Scientist: The surface the binder covers is mostly helical, with greasy side chains along its length and charged ones scattered among them. It belongs to the restriction endonuclease subunit S from Macrococcus canis, the kind of subunit that tells type I restriction enzymes which DNA sequence to recognise. Structures and outcomes here are computed, not measured: each effect is read from how a structure prediction model scores the interface.
Target sequence: MQRLDKVATISRAKKGKVYAAGTIIIQISASKGQYFILEEDSEVETKYATVNANEDVYPMYLYTVIGLAMDKFMNRLSTGINIQIDTLGEMEVDIRHDYDKQKDIAELVKRLEWQEKRIERAIKKMEDFKKYNLDGMFV
Starting binder sequence: MKKKRSKELQELMKMLEDLEKGSKPAEEMMDDFFDAFEAYKKGKIKKEDVQEMWDKVVKKLYDLKEKFIELKKKVIEYLKNN

Predicted complex (target, then binder):
């Protein structure tokens, strides 16, 4: 386990600043642990922190590891829904330091999640079809 | 050993690839079902044939869902131990 601030640079989002694709965004004001990764260069609201992975850490891999750590991190917070940058930096993340393996893990998780969503959509399509078109055909 | 750990990741990636290949027929089975339902509405096939195709499609989808859930558990366990 390592601290997030040892594997990334963390700062509060600045109004008007453009952040590069691959920047991880974590809500720190009125937060329920919402987070995402930028797919394109974007401005972000000041209610967010920006997390830029260090040179030896693949951004999509760090995003995945943050996702695994977020619930435990949020449960450790006492009261309030505003997260200080220093507190966010204390998030414990389980980082592998082999960069090529980081990329492989990120690809594996991305493809797996895409397939899960595809199958769930297909099941929902079949169940909706049954509900609206096959009434009385099945018990 | 690091060599052993690299093998585990490669095995998980291969398991995903195999599941992805095995999942390709599911969309074709769904399309075949929808065609069968249209034929049923036209009186060309029996209700029982449509029911059988529905059951096969849904069984295939839930079997795939279980396999992807199982693979996800293995990936999460790999990440926690490596």

Colleague: The target offers L68, a stretch from K101 to L112, and a long helical run from E113 to F138, with D94 and R96 on a loop. The binder lays two helices across it. Helix 1 brings L9, M13, L16, M30, F33, F34 and F37; helix 2 brings W54, L61, L64, F68, L71, V75 and L79. The starting design is the first parent, and a round replaces it only if it is predicted to do better.

Scientist: First round: E20V with L64W. Binder E20, on helix 1, forms a salt bridge with target R111 and touches target Q115. Binder L64, on helix 2, rests on target I119. What is the effect on predicted affinity?

Colleague: No discernible effect is predicted, so the parent stays. V20 keeps Q115 but gives up the charge pairing with R111, and W64 finds no lasting partner on the target. The interface apparently doesn't hinge on either contact.

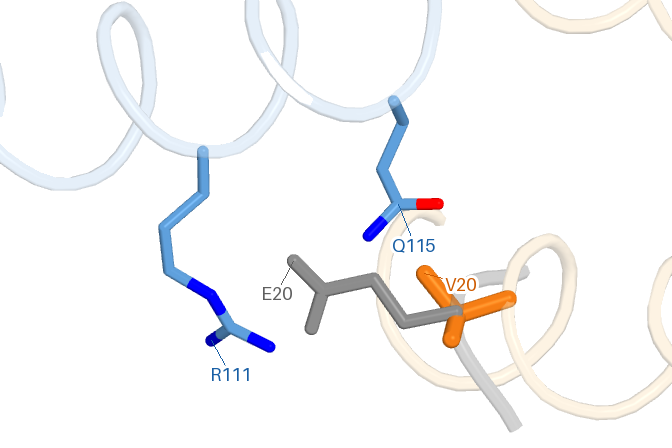
Close-up of E20V, with the old side chain in gray, the new one in orange, and the target's R111 and Q115 in blue. Here and below, any dashes link polar atoms that lie close in one sampled model; a bond that most other predictions lack is treated as absent in the text.

Scientist: Next, F37Y. Binder F37, on helix 1, lies against target F129, N133 and L134. Does the substitution tend to improve or spoil predicted binding?

Colleague: It seems to do neither, and the parent is unchanged. Y37 still meets F129 and L134 but loses N133. Tyrosine keeps the aromatic ring, which probably explains why so little changes.

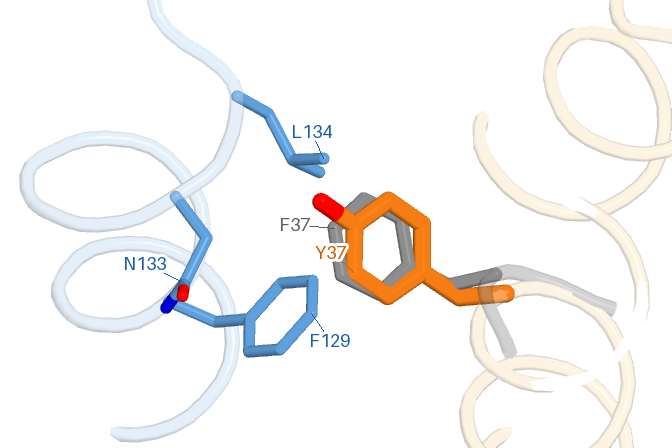
Close-up of F37Y beside the target's F129, N133 and L134.

Scientist: Same position, harsher change: F37D, together with K47M. F37 has the contacts just described, and binder K47, near the start of helix 2, touches target M137. Is predicted binding compromised?

Colleague: No, it is predicted to stay intact, with no gain to carry forward. D37 holds only F129, while M47 still touches M137. An acid is a poor match for greasy neighbours, so this edge of the interface may be forgiving, though K47M could be masking a cost.

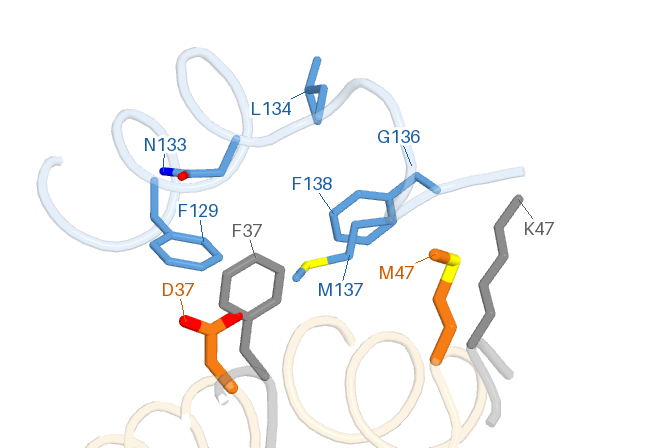
Close-up of F37D and K47M, with the target's F129, N133, L134, G136, M137 and F138.

Scientist: Now S6D with L64I. Binder S6, in the loop before helix 1, sits near target K101 without real contact, and L64 rests on target I119. What does the pair do to predicted affinity?

Colleague: It raises it, so D6 and I64 enter the parent. D6 forms a salt bridge with K101, I64 keeps I119, and the backbone of binder L79 gains a hydrogen bond to target R96. The new pairing of opposite charges is a likely contributor, but the two substitutions were never separated.

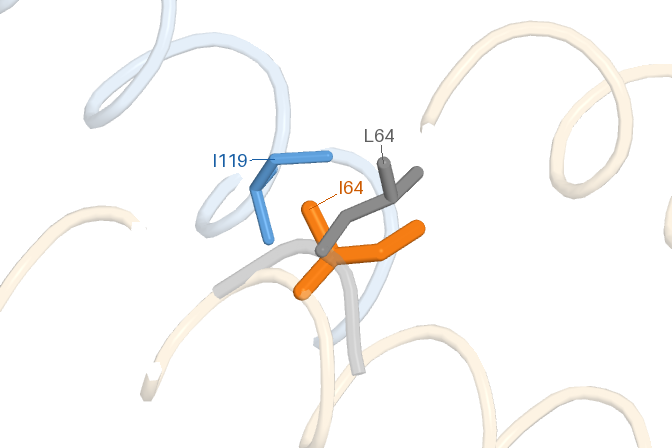
Close-up of L64I beside the target's I119.

Scientist: On that new parent, M30Q. Binder M30, on helix 1, covers target A122 and M126. How does predicted affinity respond?

Colleague: No discernible change is expected, and the parent stands. Q30 still touches both residues, and its side chain hydrogen-bonds to the backbone of A122. Nearby, binder K47 gains a hydrogen bond to the backbone of M137, while Q51 loses M137 and W54 loses its bond to the backbone of M126. Gains and losses may simply cancel.

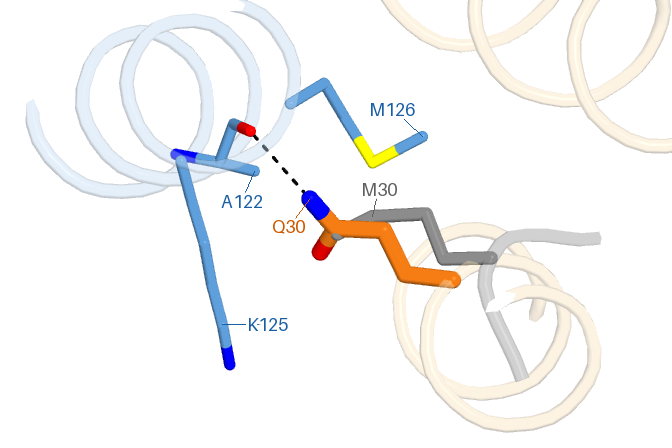
Close-up of M30Q beside the target's A122, K125 and M126.

Scientist: D55M next. Binder D55, on helix 2, is close to target F138 but makes little of it. Would methionine tend to help or harm predicted binding?

Colleague: Neither, it seems, and D55 stays in the parent. M55 makes no lasting contact with the target either. A greasy side chain can add little where it has nothing to rest on.

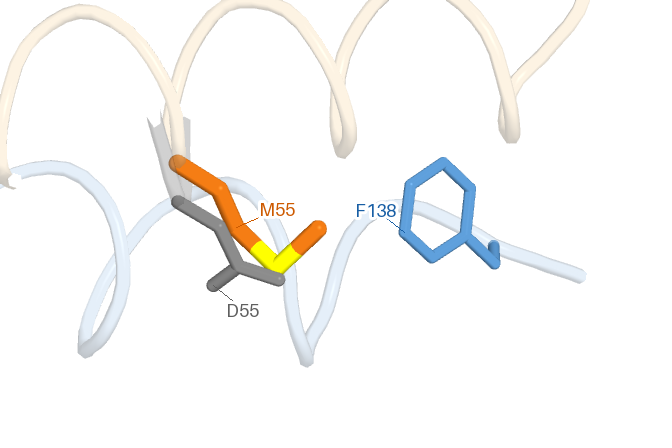
Close-up of D55M beside the target's F138.

Scientist: Then S23A with W54Y. Binder S23, on helix 1, hydrogen-bonds to target R118. Binder W54, on helix 2, spans target M126, E127, K130, L134 and F138, and its side chain also bonds to the backbone of M126. Does this compromise predicted binding?

Colleague: No, binding is predicted to hold, and the parent is kept. A23 loses R118. Y54 keeps the backbone bond along with M126, K130 and L134, but drops E127 and F138. Tyrosine is smaller yet still aromatic and polar at its tip, so it plausibly does most of tryptophan's work.

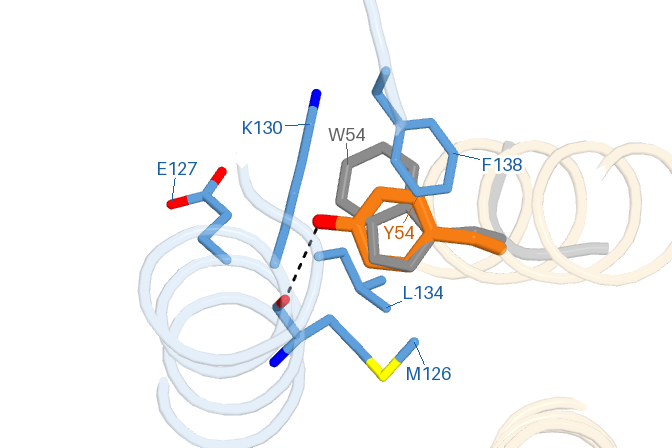
Close-up of W54Y beside the target's M126, E127, K130, L134 and F138.

Scientist: L9I with L16Q, both on helix 1. Binder L9 touches target I105, and binder L16 sits among target L108, R111 and L112. What happens to predicted affinity?

Colleague: It is lowered, so both leucines stay. I9 moves from I105 to K101. Q16 touches the same three residues as before, and binder E20 gains a hydrogen bond to Q115, while K72 loses L112. A polar side chain between two target leucines is a plausible cost, but L9I may share the blame.

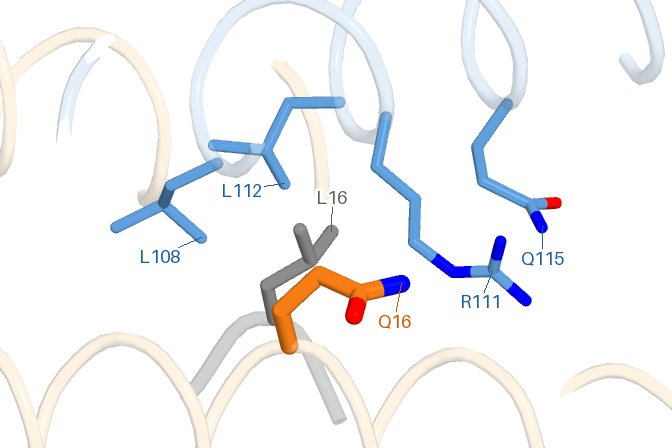
Close-up of L16Q beside the target's L108, R111, L112 and Q115.

Scientist: E27A, alone. Binder E27, on helix 1, forms a salt bridge with target R118. What is the effect on predicted affinity?

Colleague: None that can be discerned, and E27 remains in the parent. A27 touches nothing on the target. At the far end, binder Y78 picks up contact and hydrogen bonds with R96, while the backbone of N82 lets go of it. A salt bridge at the rim of an interface often adds little, which would fit.

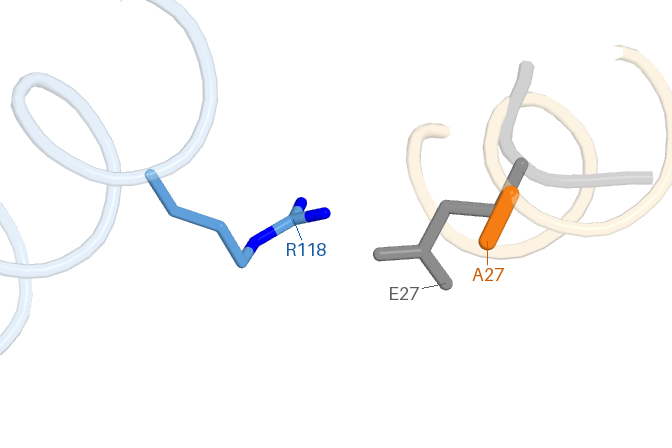
Close-up of E27A beside the target's R118.

Scientist: E17K with L79F. Binder E17, on helix 1, only skirts target R111. Binder L79, near the end of helix 2, rests on target L68 and I105, and its backbone bonds to R96. Do these tend to improve or spoil predicted binding?

Colleague: They tend to spoil it, so neither is adopted. K17 still only skirts R111, now with like charge. F79 reaches Y61, V65, L68 and H97 but loses I105 and the backbone bond to R96. The larger ring may fit poorly where leucine sat, though the pair can't be untangled.

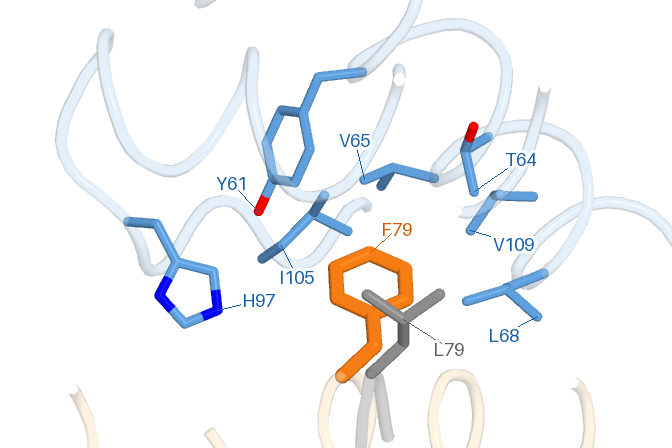
Close-up of L79F beside the target's Y61, T64, V65, L68, H97, I105 and V109.

Scientist: F34L with L71F. Binder F34, on helix 1, covers target K125, M126 and F129; binder L71, on helix 2, touches target L112. Is predicted binding compromised?

Colleague: No, it looks intact, and the parent stays put. L34 keeps only F129, while F71 holds L112 and adds L108. Binder L9 gains D104 and L12 gains L108, but W54 loses its bond to the backbone of M126. Greasy contact lost at one position may be repaid at the other.

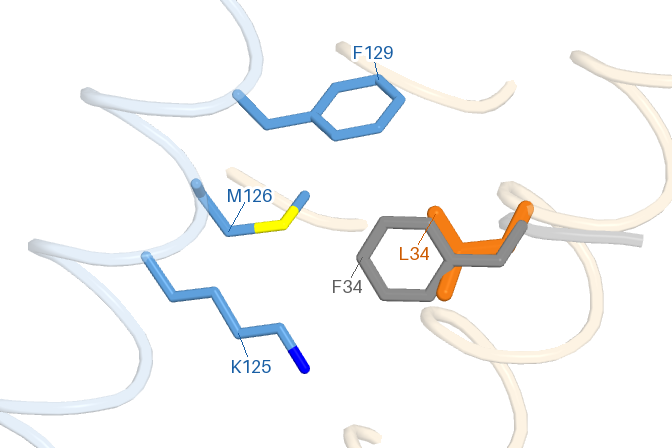
Close-up of F34L beside the target's K125, M126 and F129.

Scientist: That leaves position 34 unclear, so F34V by itself, from the same K125, M126 and F129 contacts. What does it do to predicted affinity?

Colleague: Nothing meaningful; it holds steady, and F34 stays. V34 also keeps only F129. Binder M30 shifts from A122 and M126 to F129, F37 gains M137, K47 bonds to the backbone of M137, and S23 loses R118. The neighbours' rearrangement may make up for the smaller side chain.

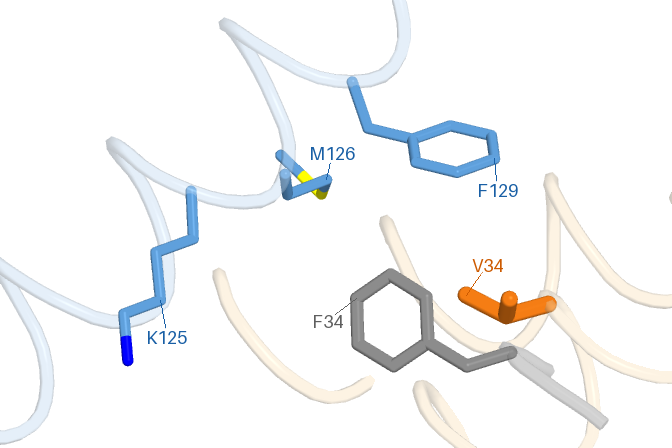
Close-up of F34V beside the target's K125, M126 and F129.

Scientist: K72H. Binder K72, on helix 2, touches target L112 and E116 and forms a salt bridge with E116. What effect is predicted?

Colleague: Affinity is predicted to increase, and H72 joins D6 and I64 in the parent. H72 keeps both neighbours, with a hydrogen bond to E116 in place of the salt bridge, and the backbone of binder Y78 gains a bond to R96. Histidine is polar and aromatic, which may suit a spot between a leucine and an acid, but the contacts don't fully explain the gain.

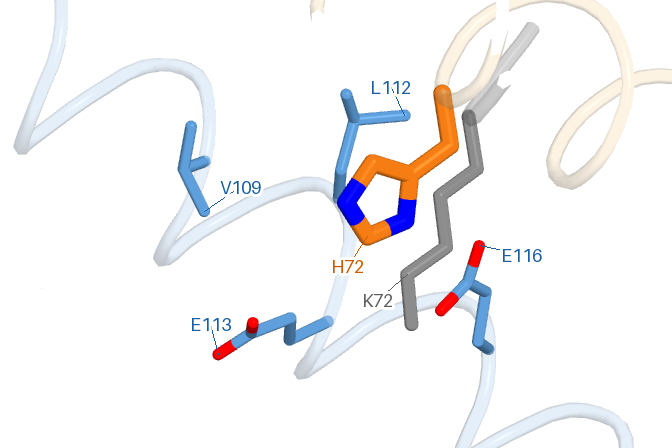
Close-up of K72H beside the target's V109, L112, E113 and E116.

Scientist: From this parent, K65R with Y78F, both on helix 2. Binder K65 touches target E120 and I123 and pairs its charge with E120. Binder Y78 touches target I105, and its backbone bonds to R96. Better or worse predicted binding?

Colleague: Neither, by the look of it, so the parent holds. R65 keeps the E120 salt bridge and I123 and adds I119. F78 keeps I105 but loses the backbone bond. Binder D6 loses K101, while K2 pairs with D98, N82 bonds to D94, and R5 comes near the like-charged R96. Arginine preserves lysine's positive charge, consistent with a steady result.

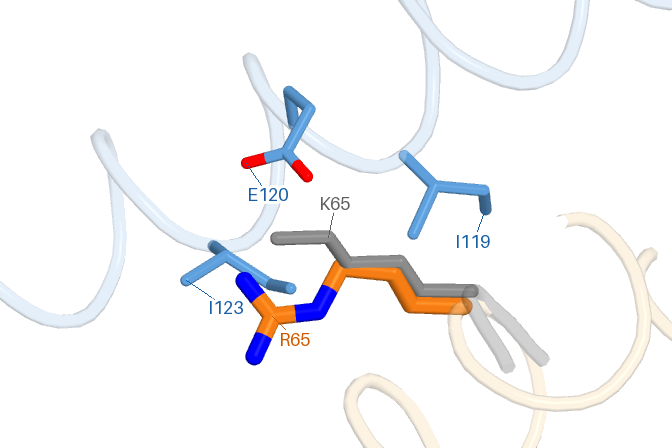
Close-up of K65R beside the target's I119, E120 and I123.

Scientist: L61K with Y78Q. Binder L61, on helix 2, rests on target A122 and I123; Y78 is as before. Does this compromise predicted binding?

Colleague: Yes, it is predicted to, and both are rejected. K61 swaps its old neighbours for M126, and Q78 has no lasting contact at all. Around them, M30 loses A122, F33 trades M126 for L134, F34 loses K125, W54 gains F129 and K65 gains I119. Putting a charge on a greasy patch is a likely cost, but Y78Q may matter too.

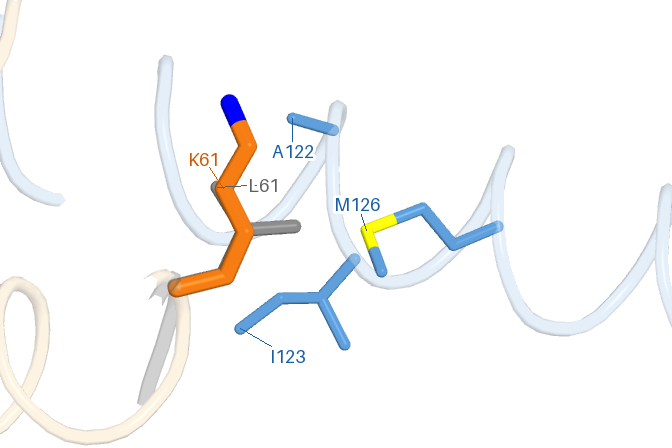
Close-up of L61K beside the target's A122, I123 and M126.

Scientist: L9R with I69R. Binder L9 touches target I105, and binder I69, on helix 2, is near target E116 without real contact. What becomes of predicted affinity?

Colleague: It drops, so the parent is unchanged. R9 forms a salt bridge with D104 but also sits close to the like-charged K101, and I105 is lost. R69 does no more with E116 than I69 did. Binder M13 loses D104, and Y78 loses its backbone bond to R96. Repulsion from K101 may offset the new salt bridge, though I69R can't be excluded.

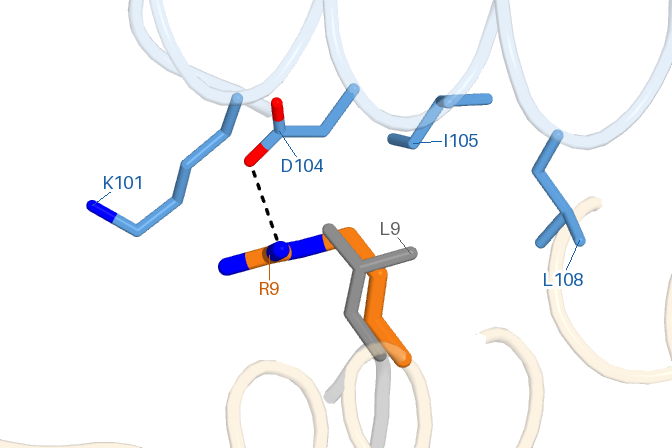
Close-up of L9R beside the target's K101, D104, I105 and L108.

Scientist: K47L with Y62K. Binder K47 touches target M137, and binder Y62, on helix 2, touches target I123. What is the effect on predicted affinity?

Colleague: No discernible effect, and the parent remains. L47 and K62 keep those same contacts, while binder W54 loses L134 and K65 loses some of its contact with E120. Lysine's long carbon chain can still cover a greasy residue, which may be why K62 is tolerated.

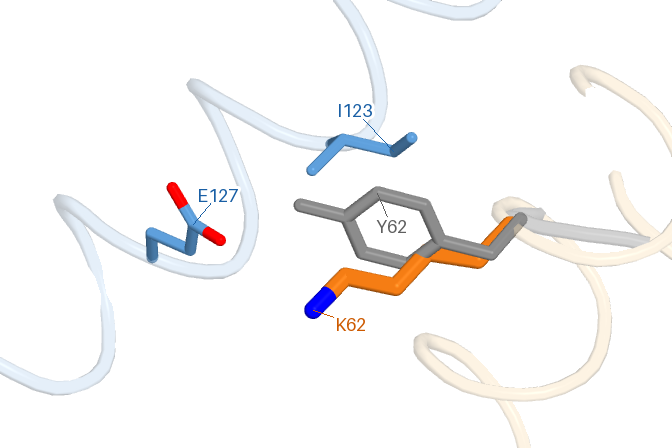
Close-up of Y62K beside the target's I123 and E127.

Scientist: And K47T with F68Y. K47 again touches target M137; binder F68, on helix 2, rests on target Q115 and I119. Does the pair tend to help or hurt predicted binding?

Colleague: Neither, as far as the prediction shows, so the parent stands. T47 keeps M137. Y68 keeps Q115 and trades I119 for L112, while binder K65 picks up I119. Tyrosine remains a large aromatic, so a steady result is reasonable.

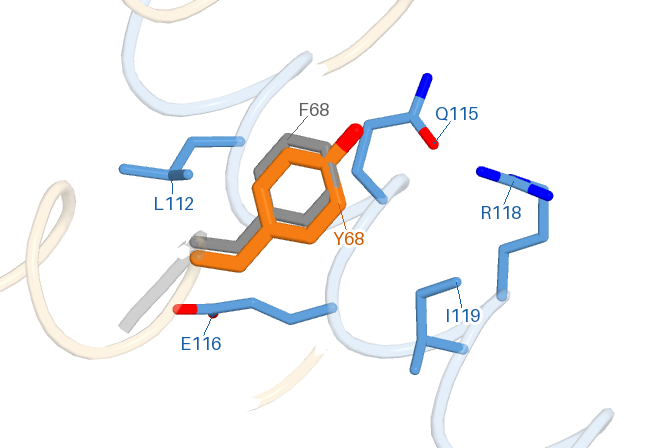
Close-up of F68Y beside the target's L112, Q115, E116, R118 and I119.

Scientist: So which design comes out ahead overall?

Colleague: The parent carrying S6D, L64I and K72H. It is predicted to bind better than the starting design, with a confidently modelled interface, but whether it really binds is unknown.
Final binder sequence: MKKKRDKELQELMKMLEDLEKGSKPAEEMMDDFFDAFEAYKKGKIKKEDVQEMWDKVVKKLYDIKEKFIELHKKVIEYLKNN

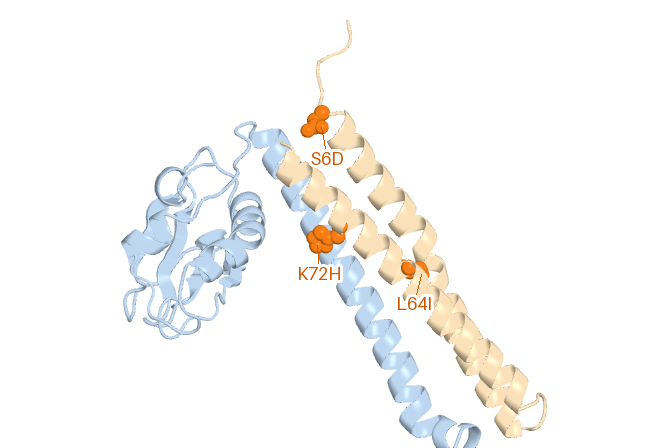
The whole final complex, with the target in pale blue, the binder in pale orange, and the side chains that differ from the start as orange spheres.

Scientist: What does this target want from a binder, then?

Colleague: The predictions favor two helices with a continuous greasy face. Binder L9, L16, L61 and L79 look best left as leucine: each round that changed one of them lost predicted affinity, though always with a second substitution alongside. Avoid polar or charged side chains there, and be wary of a bulkier ring at 79.

Positions 34, 37, 54 and 68 carry large aromatics but have some slack. Smaller greasy residues pass at 34, and tyrosine passes at the other three, at 54 and 68 only in paired tests. Position 30 accepts glutamine.

For charge, match the target locally. An acid at 6 suits K101, and a positive residue at 65 suits E120. Histidine at 72, beside L112 and E116, has the clearest support, since it was tested alone. Isoleucine at 64 keeps I119 covered, but its share of the gain with S6D is unknown. Not every salt bridge earns its place: losing E27's costs nothing discernible. Avoid adding positive charge near K101 or R111, where both rounds that tried it fared worse, again in pairs.